A nanobody against a DUF3846 domain protein from Ammoniphilus

The binder, a 117-residue nanobody, covered a surface of the Ammoniphilus DUF3846 domain-containing protein formed by a short helix and its neighbouring strands and loops. Acidic side chains lay there alongside hydrophobic ones. All structures and outcomes below were computed from models of the interface, and none was measured.

Target sequence: MIKIMLKLPGQEQADPREVKSVQDLEKLMEGEFELTEDDQLPGIYILVNEEARGVKAHNFTIQSEGAHDWVYGPSVMLAMQDDQATSLTEQQIEQIHAYFASARMYK

Starting nanobody sequence: EVQLVESGGGLVQTGGSLRLSCTASGSISSFWLMGWYRQVPGTQYELVAGITSNGIKFYEDSVKGRFTISRDNAKNTLYLQMNSLKPEDTGMYYCAGRKAGEDYYSWGQGTQVTVSS

In silico complex, binder last:
Amino acid sequence: MIKIMLKLPGQEQADPREVKSVQDLEKLMEGEFELTEDDQLPGIYILVNEEARGVKAHNFTIQSEGAHDWVYGPSVMLAMQDDQATSLTEQQIEQIHAYFASARMYK
Amino acid sequence: EVQLVESGGGLVQTGGSLRLSCTASGSISSFWLMGWYRQVPGTQYELVAGITSNGIKFYEDSVKGRFTISRDNAKNTLYLQMNSLKPEDTGMYYCAGRKAGEDYYSWGQGTQVTVSS
Repeated sequence: MIKIMLKLPGQEQADPREVKSVQDLEKLMEGEFELTEDDQLPGIYILVNEEARGVKAHNFTIQSEGAHDWVYGPSVMLAMQDDQATSLTEQQIEQIHAYFASARMYK
Repeated sequence: EVQLVESGGGLVQTGGSLRLSCTASGSISSFWLMGWYRQVPGTQYELVAGITSNGIKFYEDSVKGRFTISRDNAKNTLYLQMNSLKPEDTGMYYCAGRKAGEDYYSWGQGTQVTVSS
């Protein structure tokens, strides 16, 4: 059981969820997924469904190494240690909350 | 169709170690998700550990810190290293995987793990 944050298109904030398996992640993501990161969220991994690109609703924009990209469809944020998916800490949850509060103010 | 064959089960004392192997007849690189499952008699299969094609690992809470899943695509083999074994780890262990874009799992025949006091 690990604690993650789920961000849905059209929602201003990510919601906490608990998952027990990759299958649970796959259901939330509505498909298979890749890992990415955002410069503002060190140590937090962002799951993206690349098959949602241009097909499902725009969710939010990320910035990695100075480049912008768009996340489409549902997106999960989680922590990892030694390639093992792990629970987000309370500090990381607060960082995610602040991240989406800031992003929505300018759009 | 890819066939999965488990090996490495056996009888071991509490605190001992076993390494399970799951060898595929074809390439495991086509599997999005692979994992080890164990059966509690009279109930559903329980996921013990899972690994995605991009290397994300999940463990059942009761095995975290004791078991390690890994896959070697070059050898078409999935592994489960089981350390600090307990009697409650006793069961039939199955290797299973699902290819990208499919709804069906491929299952092995299982290997018995028995942990004695």

Residues are numbered sequentially along each chain, not by an antibody scheme. Every mutation was made in the binder, on the running best, which was initially the starting design.

Round 1. Leu33 in CDR1, which packed against Val22 and Gln23 of the target helix, was changed to Ile. The predicted hold on the target was neither tighter nor looser, and Leu stayed. Ile kept only the Val22 contact, suggesting that packing against Gln23 contributed little.

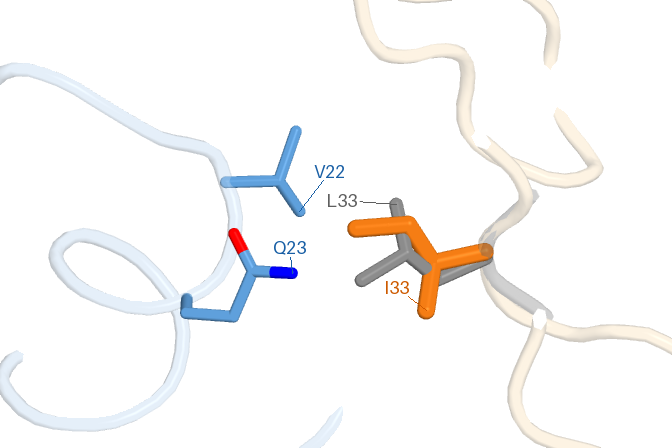
Leu33 to Ile beside target Val22 and Gln23, with the old side chain gray, the new one orange and target residues blue. The close-ups each come from a single predicted structure, whose polar contacts are dashed; the text goes by what most predictions agree on, which may be fewer bonds.

Round 2. The same Leu33, resting on target Val22 and Gln23, became Gln. This binder was predicted to bind like the running best, which was retained. Gln also touched Val22 alone, so the position apparently tolerated a neutral polar group.

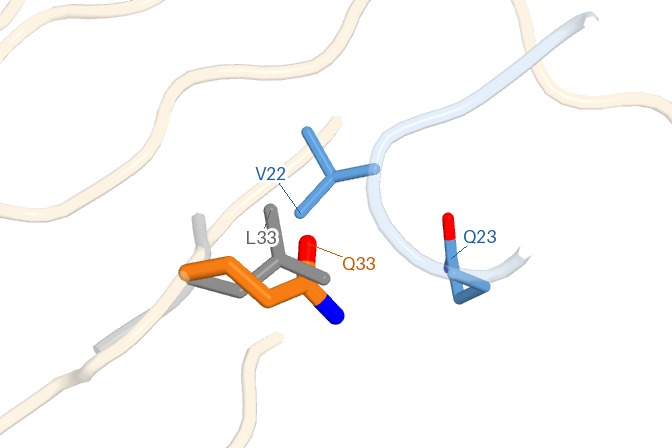
Leu33 to Gln, with target Val22 and Gln23.

Round 3. Gly55 to Tyr and Ile56 to Glu in CDR2 accompanied Ala100 to Leu in CDR3. Ile56 had packed against target Phe33, Leu35 and Met80, while Gly55 and Ala100 grazed target Asp83 and Glu32, respectively. Modelled engagement was far worse than for the running best, and no reliable pose emerged. Placing a charge on that hydrophobic patch was a plausible cause, though it was not tested alone.

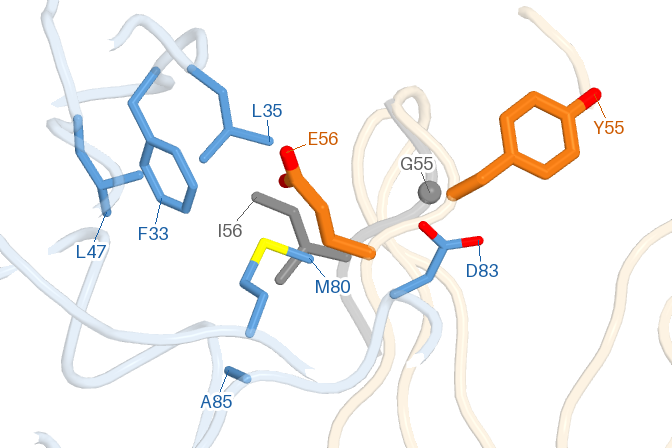
Ile56 to Glu and Gly55 to Tyr, laid onto the earlier pose, near target Phe33, Leu35, Met80 and Asp83.

Round 4. Leu33, against target Val22 and Gln23, was replaced by Arg. The predicted association was disfavored relative to the running best, and the variant could not be placed with confidence. Since Ile and Gln were tolerated, the long, charged side chain probably fitted poorly against Val22.

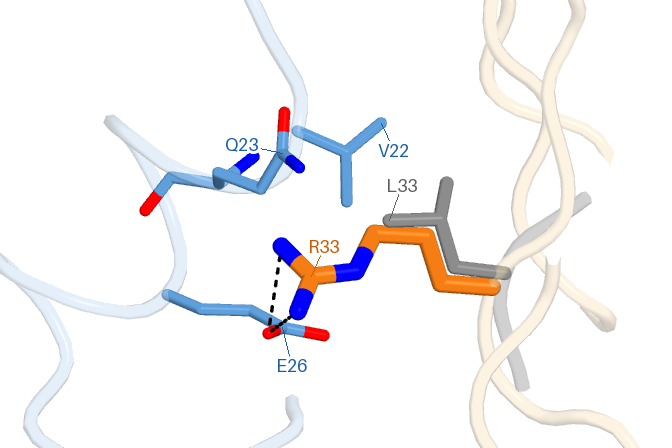
Leu33 to Arg, with target Val22, Gln23 and Glu26.

Round 5. Asn54 in CDR2, hydrogen-bonded to the backbone of target Phe33, became Ser. The variant was expected to bind more tightly and became the running best. Ser54 bonded to target Glu34, and binder Trp32 took up the Phe33 backbone while losing its bond to target Glu26. Binder Leu33 and Tyr37 lost contact with target Gln23. The smaller side chain may have let the loops settle closer to the target strand.

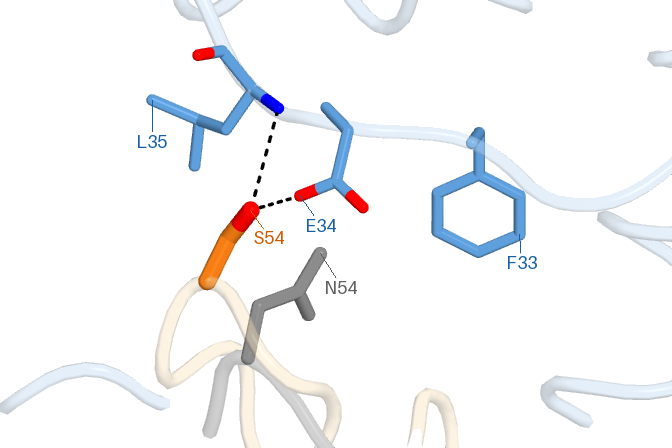
Asn54 to Ser, with target Phe33, Glu34 and Leu35.

Round 6. Ser54 to Trp was combined with Gly101 to Tyr and Glu102 to His in CDR3. Ser54 had bonded to target Glu34 and the Gly101 backbone to target Glu32, which Glu102 only brushed. Predicted engagement faded sharply, leaving no dependable pose. Large rings in place of Ser and Gly may have crowded the interface, but their effects could not be separated.

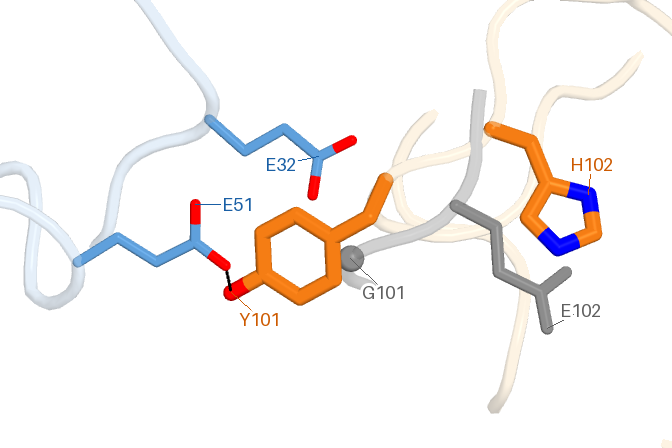
Gly101 to Tyr and Glu102 to His, with target Glu32 and Glu51.

Round 7. Trp32 in CDR1 became Tyr. It had packed against target Glu26, Glu32 and Phe33 and bonded to the Phe33 backbone. The predicted hold was much looser. Tyr kept that bond and the Glu32 contact but no longer packed against Glu26 or Phe33. Contacts gained elsewhere with target Ser21, Val22 and Gln23 did not compensate, suggesting that the ring's seating mattered more than its hydrogen bond.

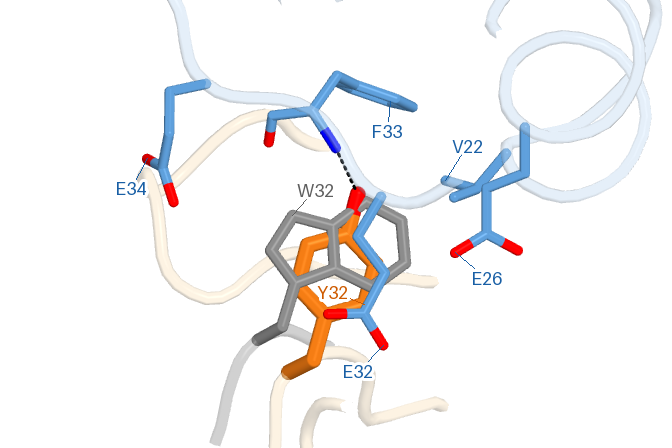
Trp32 to Tyr, with target Glu26, Glu32 and Phe33.

Round 8. Ser54, the partner of target Glu34, became Lys. Carrying it, the binder was predicted to bind far worse than the running best. Lys lay against Glu34 without a salt bridge, and binder Trp32 lost its bond to the target backbone, although binder Tyr37 and Tyr105 gained bonds to target Gln23. The longer chain probably disturbed a close fit.

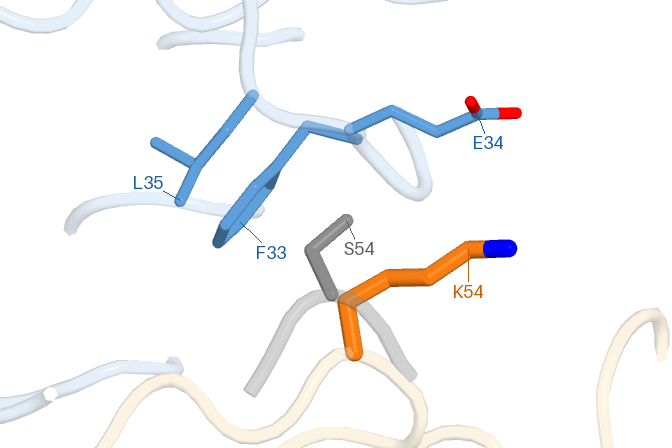
Ser54 to Lys, with target Phe33, Glu34 and Leu35.

Round 9. Arg98 in CDR3, which formed a salt bridge with target Glu26, became Lys. With Lys in place, the modelled target was engaged about as well as before, and Arg stayed. Lys bridged both Glu26 and Glu32, suggesting that either cation could serve this acidic pair.

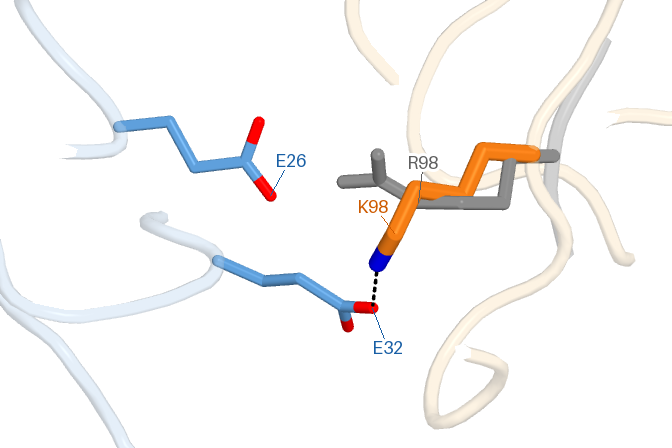
Arg98 to Lys, with target Glu26 and Glu32.

Round 10. Trp32 to Tyr came with Ala100 to Pro and Tyr105 to Asp in CDR3. Trp32 had rested on target Glu26, Glu32 and Phe33, while Ala100 skimmed Glu32 and Tyr105 skimmed Gln23. The computed association was strongly disfavored, with no trustworthy pose. Tyr32 had been costly alone, so little could be concluded about its companions.

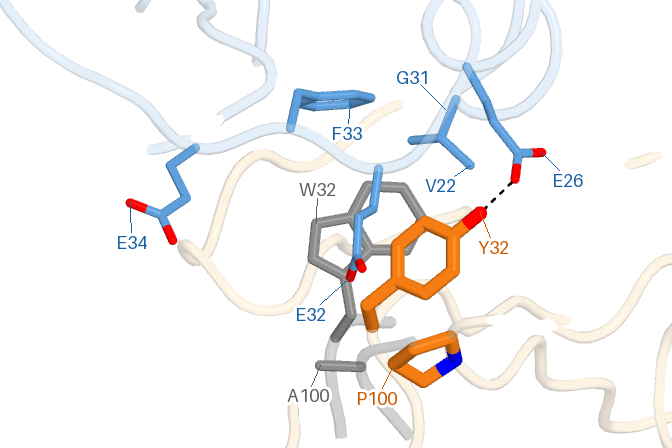
Trp32 to Tyr and Ala100 to Pro, with target Glu26, Glu32 and Phe33.

Round 11. Leu33 to Pro was joined by Ser53 to Gly and Phe58 to Asp in CDR2. Leu33 had touched target Val22, Ser53 had bonded to target Glu34, and Phe58 had packed against target Val22, Leu25 and Ala85. The variant was expected to bind far less tightly, and its placement was uncertain. Altered loop backbones or a carboxylate among nonpolar residues could each have been responsible.

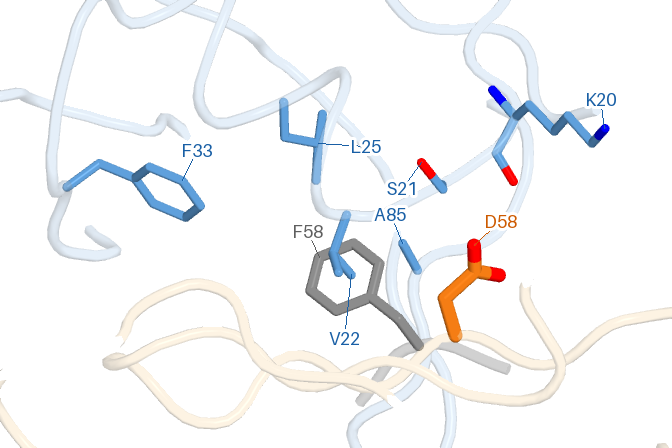
Phe58 to Asp, with target Val22, Leu25 and Ala85.

Round 12. Ser54, hydrogen-bonded to target Glu34, became Arg. Engagement faded steeply in the prediction, even though Arg packed against Glu34 and formed a salt bridge with it. Together with the Asn and Lys results, this suggested that small size mattered more here than complementary charge.

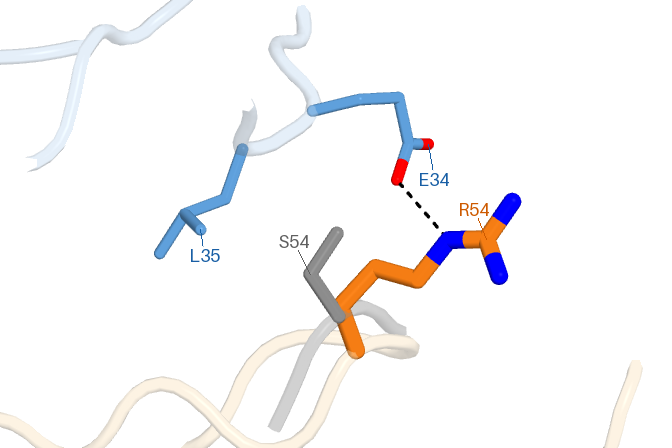
Ser54 to Arg, with target Glu34 and Leu35.

Round 13. Trp32 to Lys, Leu33 to Trp and Gly55 to Phe were made together. The old residues had met, respectively, the target's Glu26, Glu32 and Phe33 cluster, its Val22 and, faintly, its Asp83. The predicted hold was far looser, and no convincing pose remained. Losing the ring at 32 may have contributed, as may the added bulk at 33 and 55.

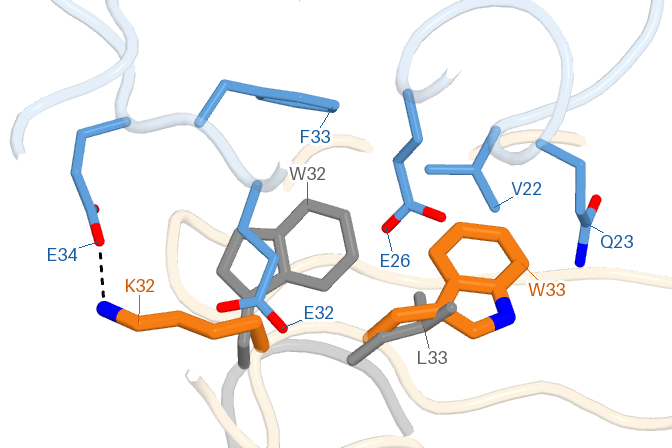
Trp32 to Lys and Leu33 to Trp, with target Val22, Glu26, Glu32 and Phe33.

Round 14. Thr52 to Val and Lys57 to Ile in CDR2 accompanied Tyr105 to Glu. Thr52 had packed against target Phe33, and Tyr105 had hardly reached target Gln23. Lys57 had paired backbone to backbone with target Asp83 and Ala85 and touched Asp83 and Gln84. This binder was predicted to bind better and became the running best. Val52 stayed on Phe33, Ile57 kept the pairing and the Asp83 contact, Glu105 had no stable partner, and Ser54 lost its bond to target Glu34. These contacts did not explain the gain. Val may have suited the nonpolar surface and Ile the strand geometry, but neither was isolated.

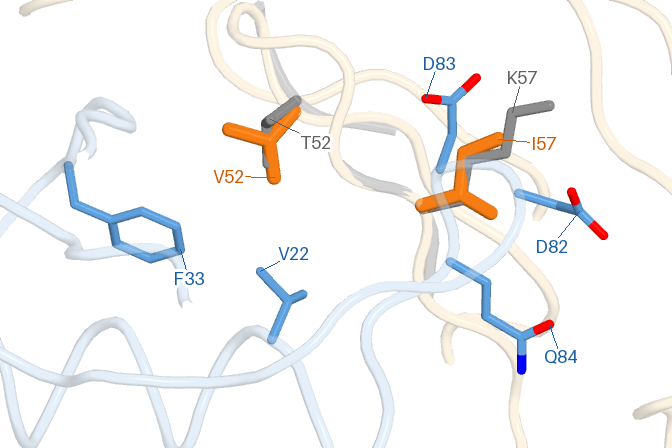
Lys57 to Ile and Thr52 to Val, with target Val22, Phe33, Asp83 and Gln84.

Round 15. Arg98, by then bridging target Glu26 and Glu32, became Asn. With Asn in place, modelled engagement was worse than for the running best. Only a hydrogen bond to Glu32 remained. Given that Lys had been tolerated, the site likely needed positive charge on a long side chain.

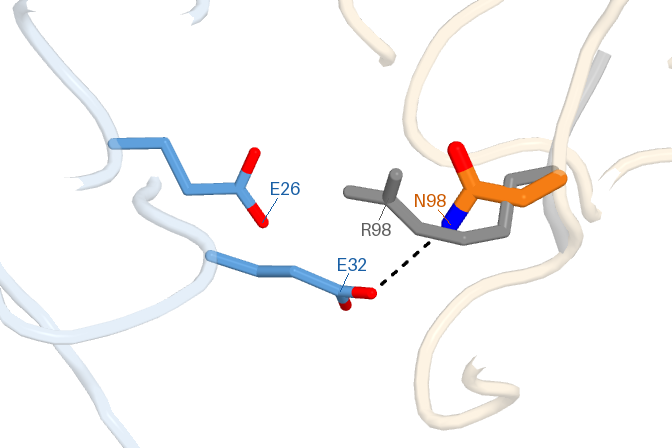
Arg98 to Asn, with target Glu26 and Glu32.

Round 16. Phe58, then packed against target Ile2, Lys20, Ser21 and Ala85, became Leu. The predicted association was favored over the running best, and Leu was carried forward. It kept all these contacts except Ala85. Binder Leu33, framework Leu47 and Val52 gained packing on target Gln23, Ser21 and Val22, respectively, while Arg98 lost its bridge to target Glu32. Removing the ring may have let the binder approach the helix more closely.

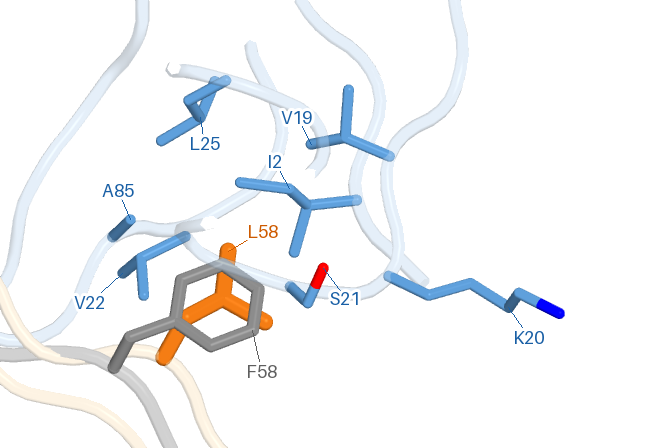
Phe58 to Leu, with target Ile2, Lys20, Ser21 and Ala85.

Round 17. Trp32 to Phe, Leu33 to Phe and Leu58 to Thr were combined. Trp32 had packed on target Glu26, Glu32 and Phe33 and bonded to the Phe33 backbone. Leu33 had covered target Val22 and Gln23, and Leu58 target Ile2, Lys20 and Ser21. The variant was expected to bind more tightly and became the running best. Both new rings preserved the packing, though Phe32 lacked the hydrogen bond. Thr58 exchanged Lys20 for Val22 and bonded to the Val22 backbone. Binder Arg98 regained target Glu32 and Glu105 bonded to target Gln23, while framework Leu47 and Asp61 lost packing on target Ser21 and Met1. Retained packing plus new polar contacts may explain the gain, which belonged to the set as a whole.

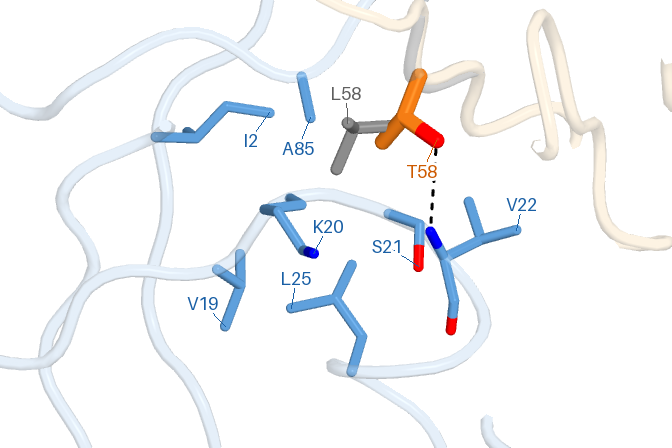
Leu58 to Thr, with target Ile2, Lys20, Ser21 and Val22.

Round 18. Phe32 to Trp, Ser54 to Asp and Ile57 to Lys were introduced. Phe32 had sat on target Glu26, Glu32 and Phe33, Ser54 had lightly touched target Phe33 through Leu35, and Ile57 had paired with target Asp83 and Ala85. Predicted engagement faded greatly, with no secure pose. Since Trp32 and Lys57 had been accommodated earlier, repulsion between Asp54 and target Glu34 was a reasonable but unproven suspect.

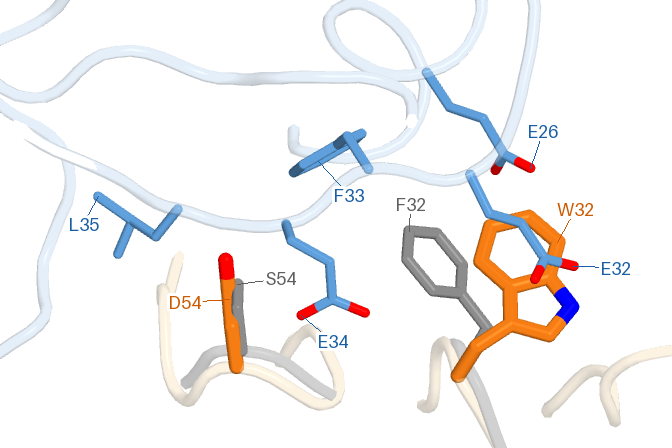
Phe32 to Trp and Ser54 to Asp, laid onto the earlier pose, with target Glu26, Glu32, Phe33 and Glu34.

Round 19. Phe32 to Tyr, Arg98 to Lys and Glu102 to Tyr were made together. Phe32 had packed on target Glu26, Glu32 and Phe33, Arg98 had bridged both glutamates, and Glu102 had just reached Glu32. The predicted hold was much looser, and the pose was unresolved. Earlier single mutations pointed toward Tyr32 rather than Lys98, although Tyr102 was never tested alone.

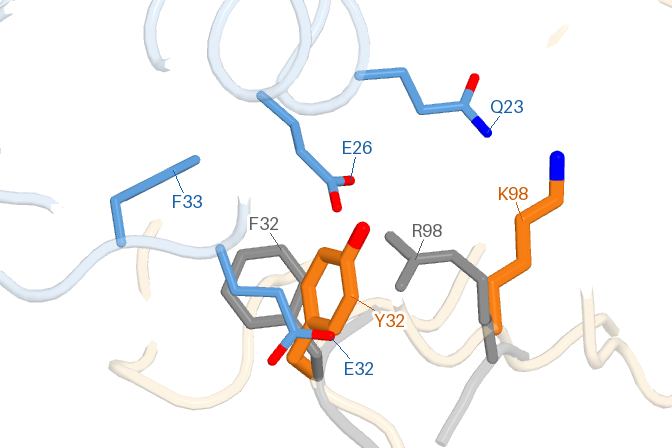
Arg98 to Lys and Phe32 to Tyr, laid onto the earlier pose, with target Glu26, Glu32 and Phe33.

The best design overall came from round 17. It carried Phe32, Phe33, Val52, Ser54, Ile57, Thr58 and Glu105, had a confidently modelled interface, and was predicted to bind far better than the starting design.

Final nanobody sequence: EVQLVESGGGLVQTGGSLRLSCTASGSISSFFFMGWYRQVPGTQYELVAGIVSSGIITYEDSVKGRFTISRDNAKNTLYLQMNSLKPEDTGMYYCAGRKAGEDYESWGQGTQVTVSS

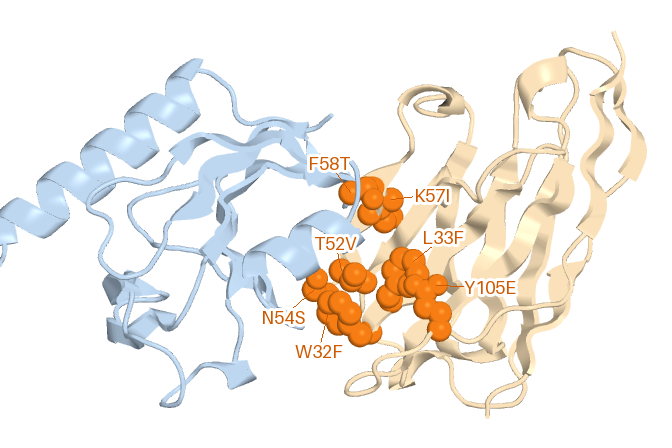
The final complex, with the target pale blue, the binder pale orange and side chains differing from the start as orange spheres.

The predictions favored a hydrophobic core with polar anchors around it. Binder position 32 took Phe or Trp against target Glu26, Glu32 and Phe33. Position 33 accepted several uncharged side chains over target Val22, with Phe in the best design. Val52 covered target Val22 and Phe33, and Ile56 covered target Leu35 and Met80. At 58, Leu was preferred to Phe, and Thr, as part of a combination, added a bond to the target backbone.

Around that core, the models favored a small, neutral residue at 54 and Arg or Lys at 98, facing target Glu26 and Glu32. The best design also kept the backbone bonds from position 57 to target Asp83 and Ala85, and from Gly101 to target Glu32. The predictions argued against Tyr at 32, Arg at 33, long cations at 54 and Asn at 98. Acids at 54, 56 and 58 and rings at 55 and 101 also warranted caution, although they appeared only in combinations.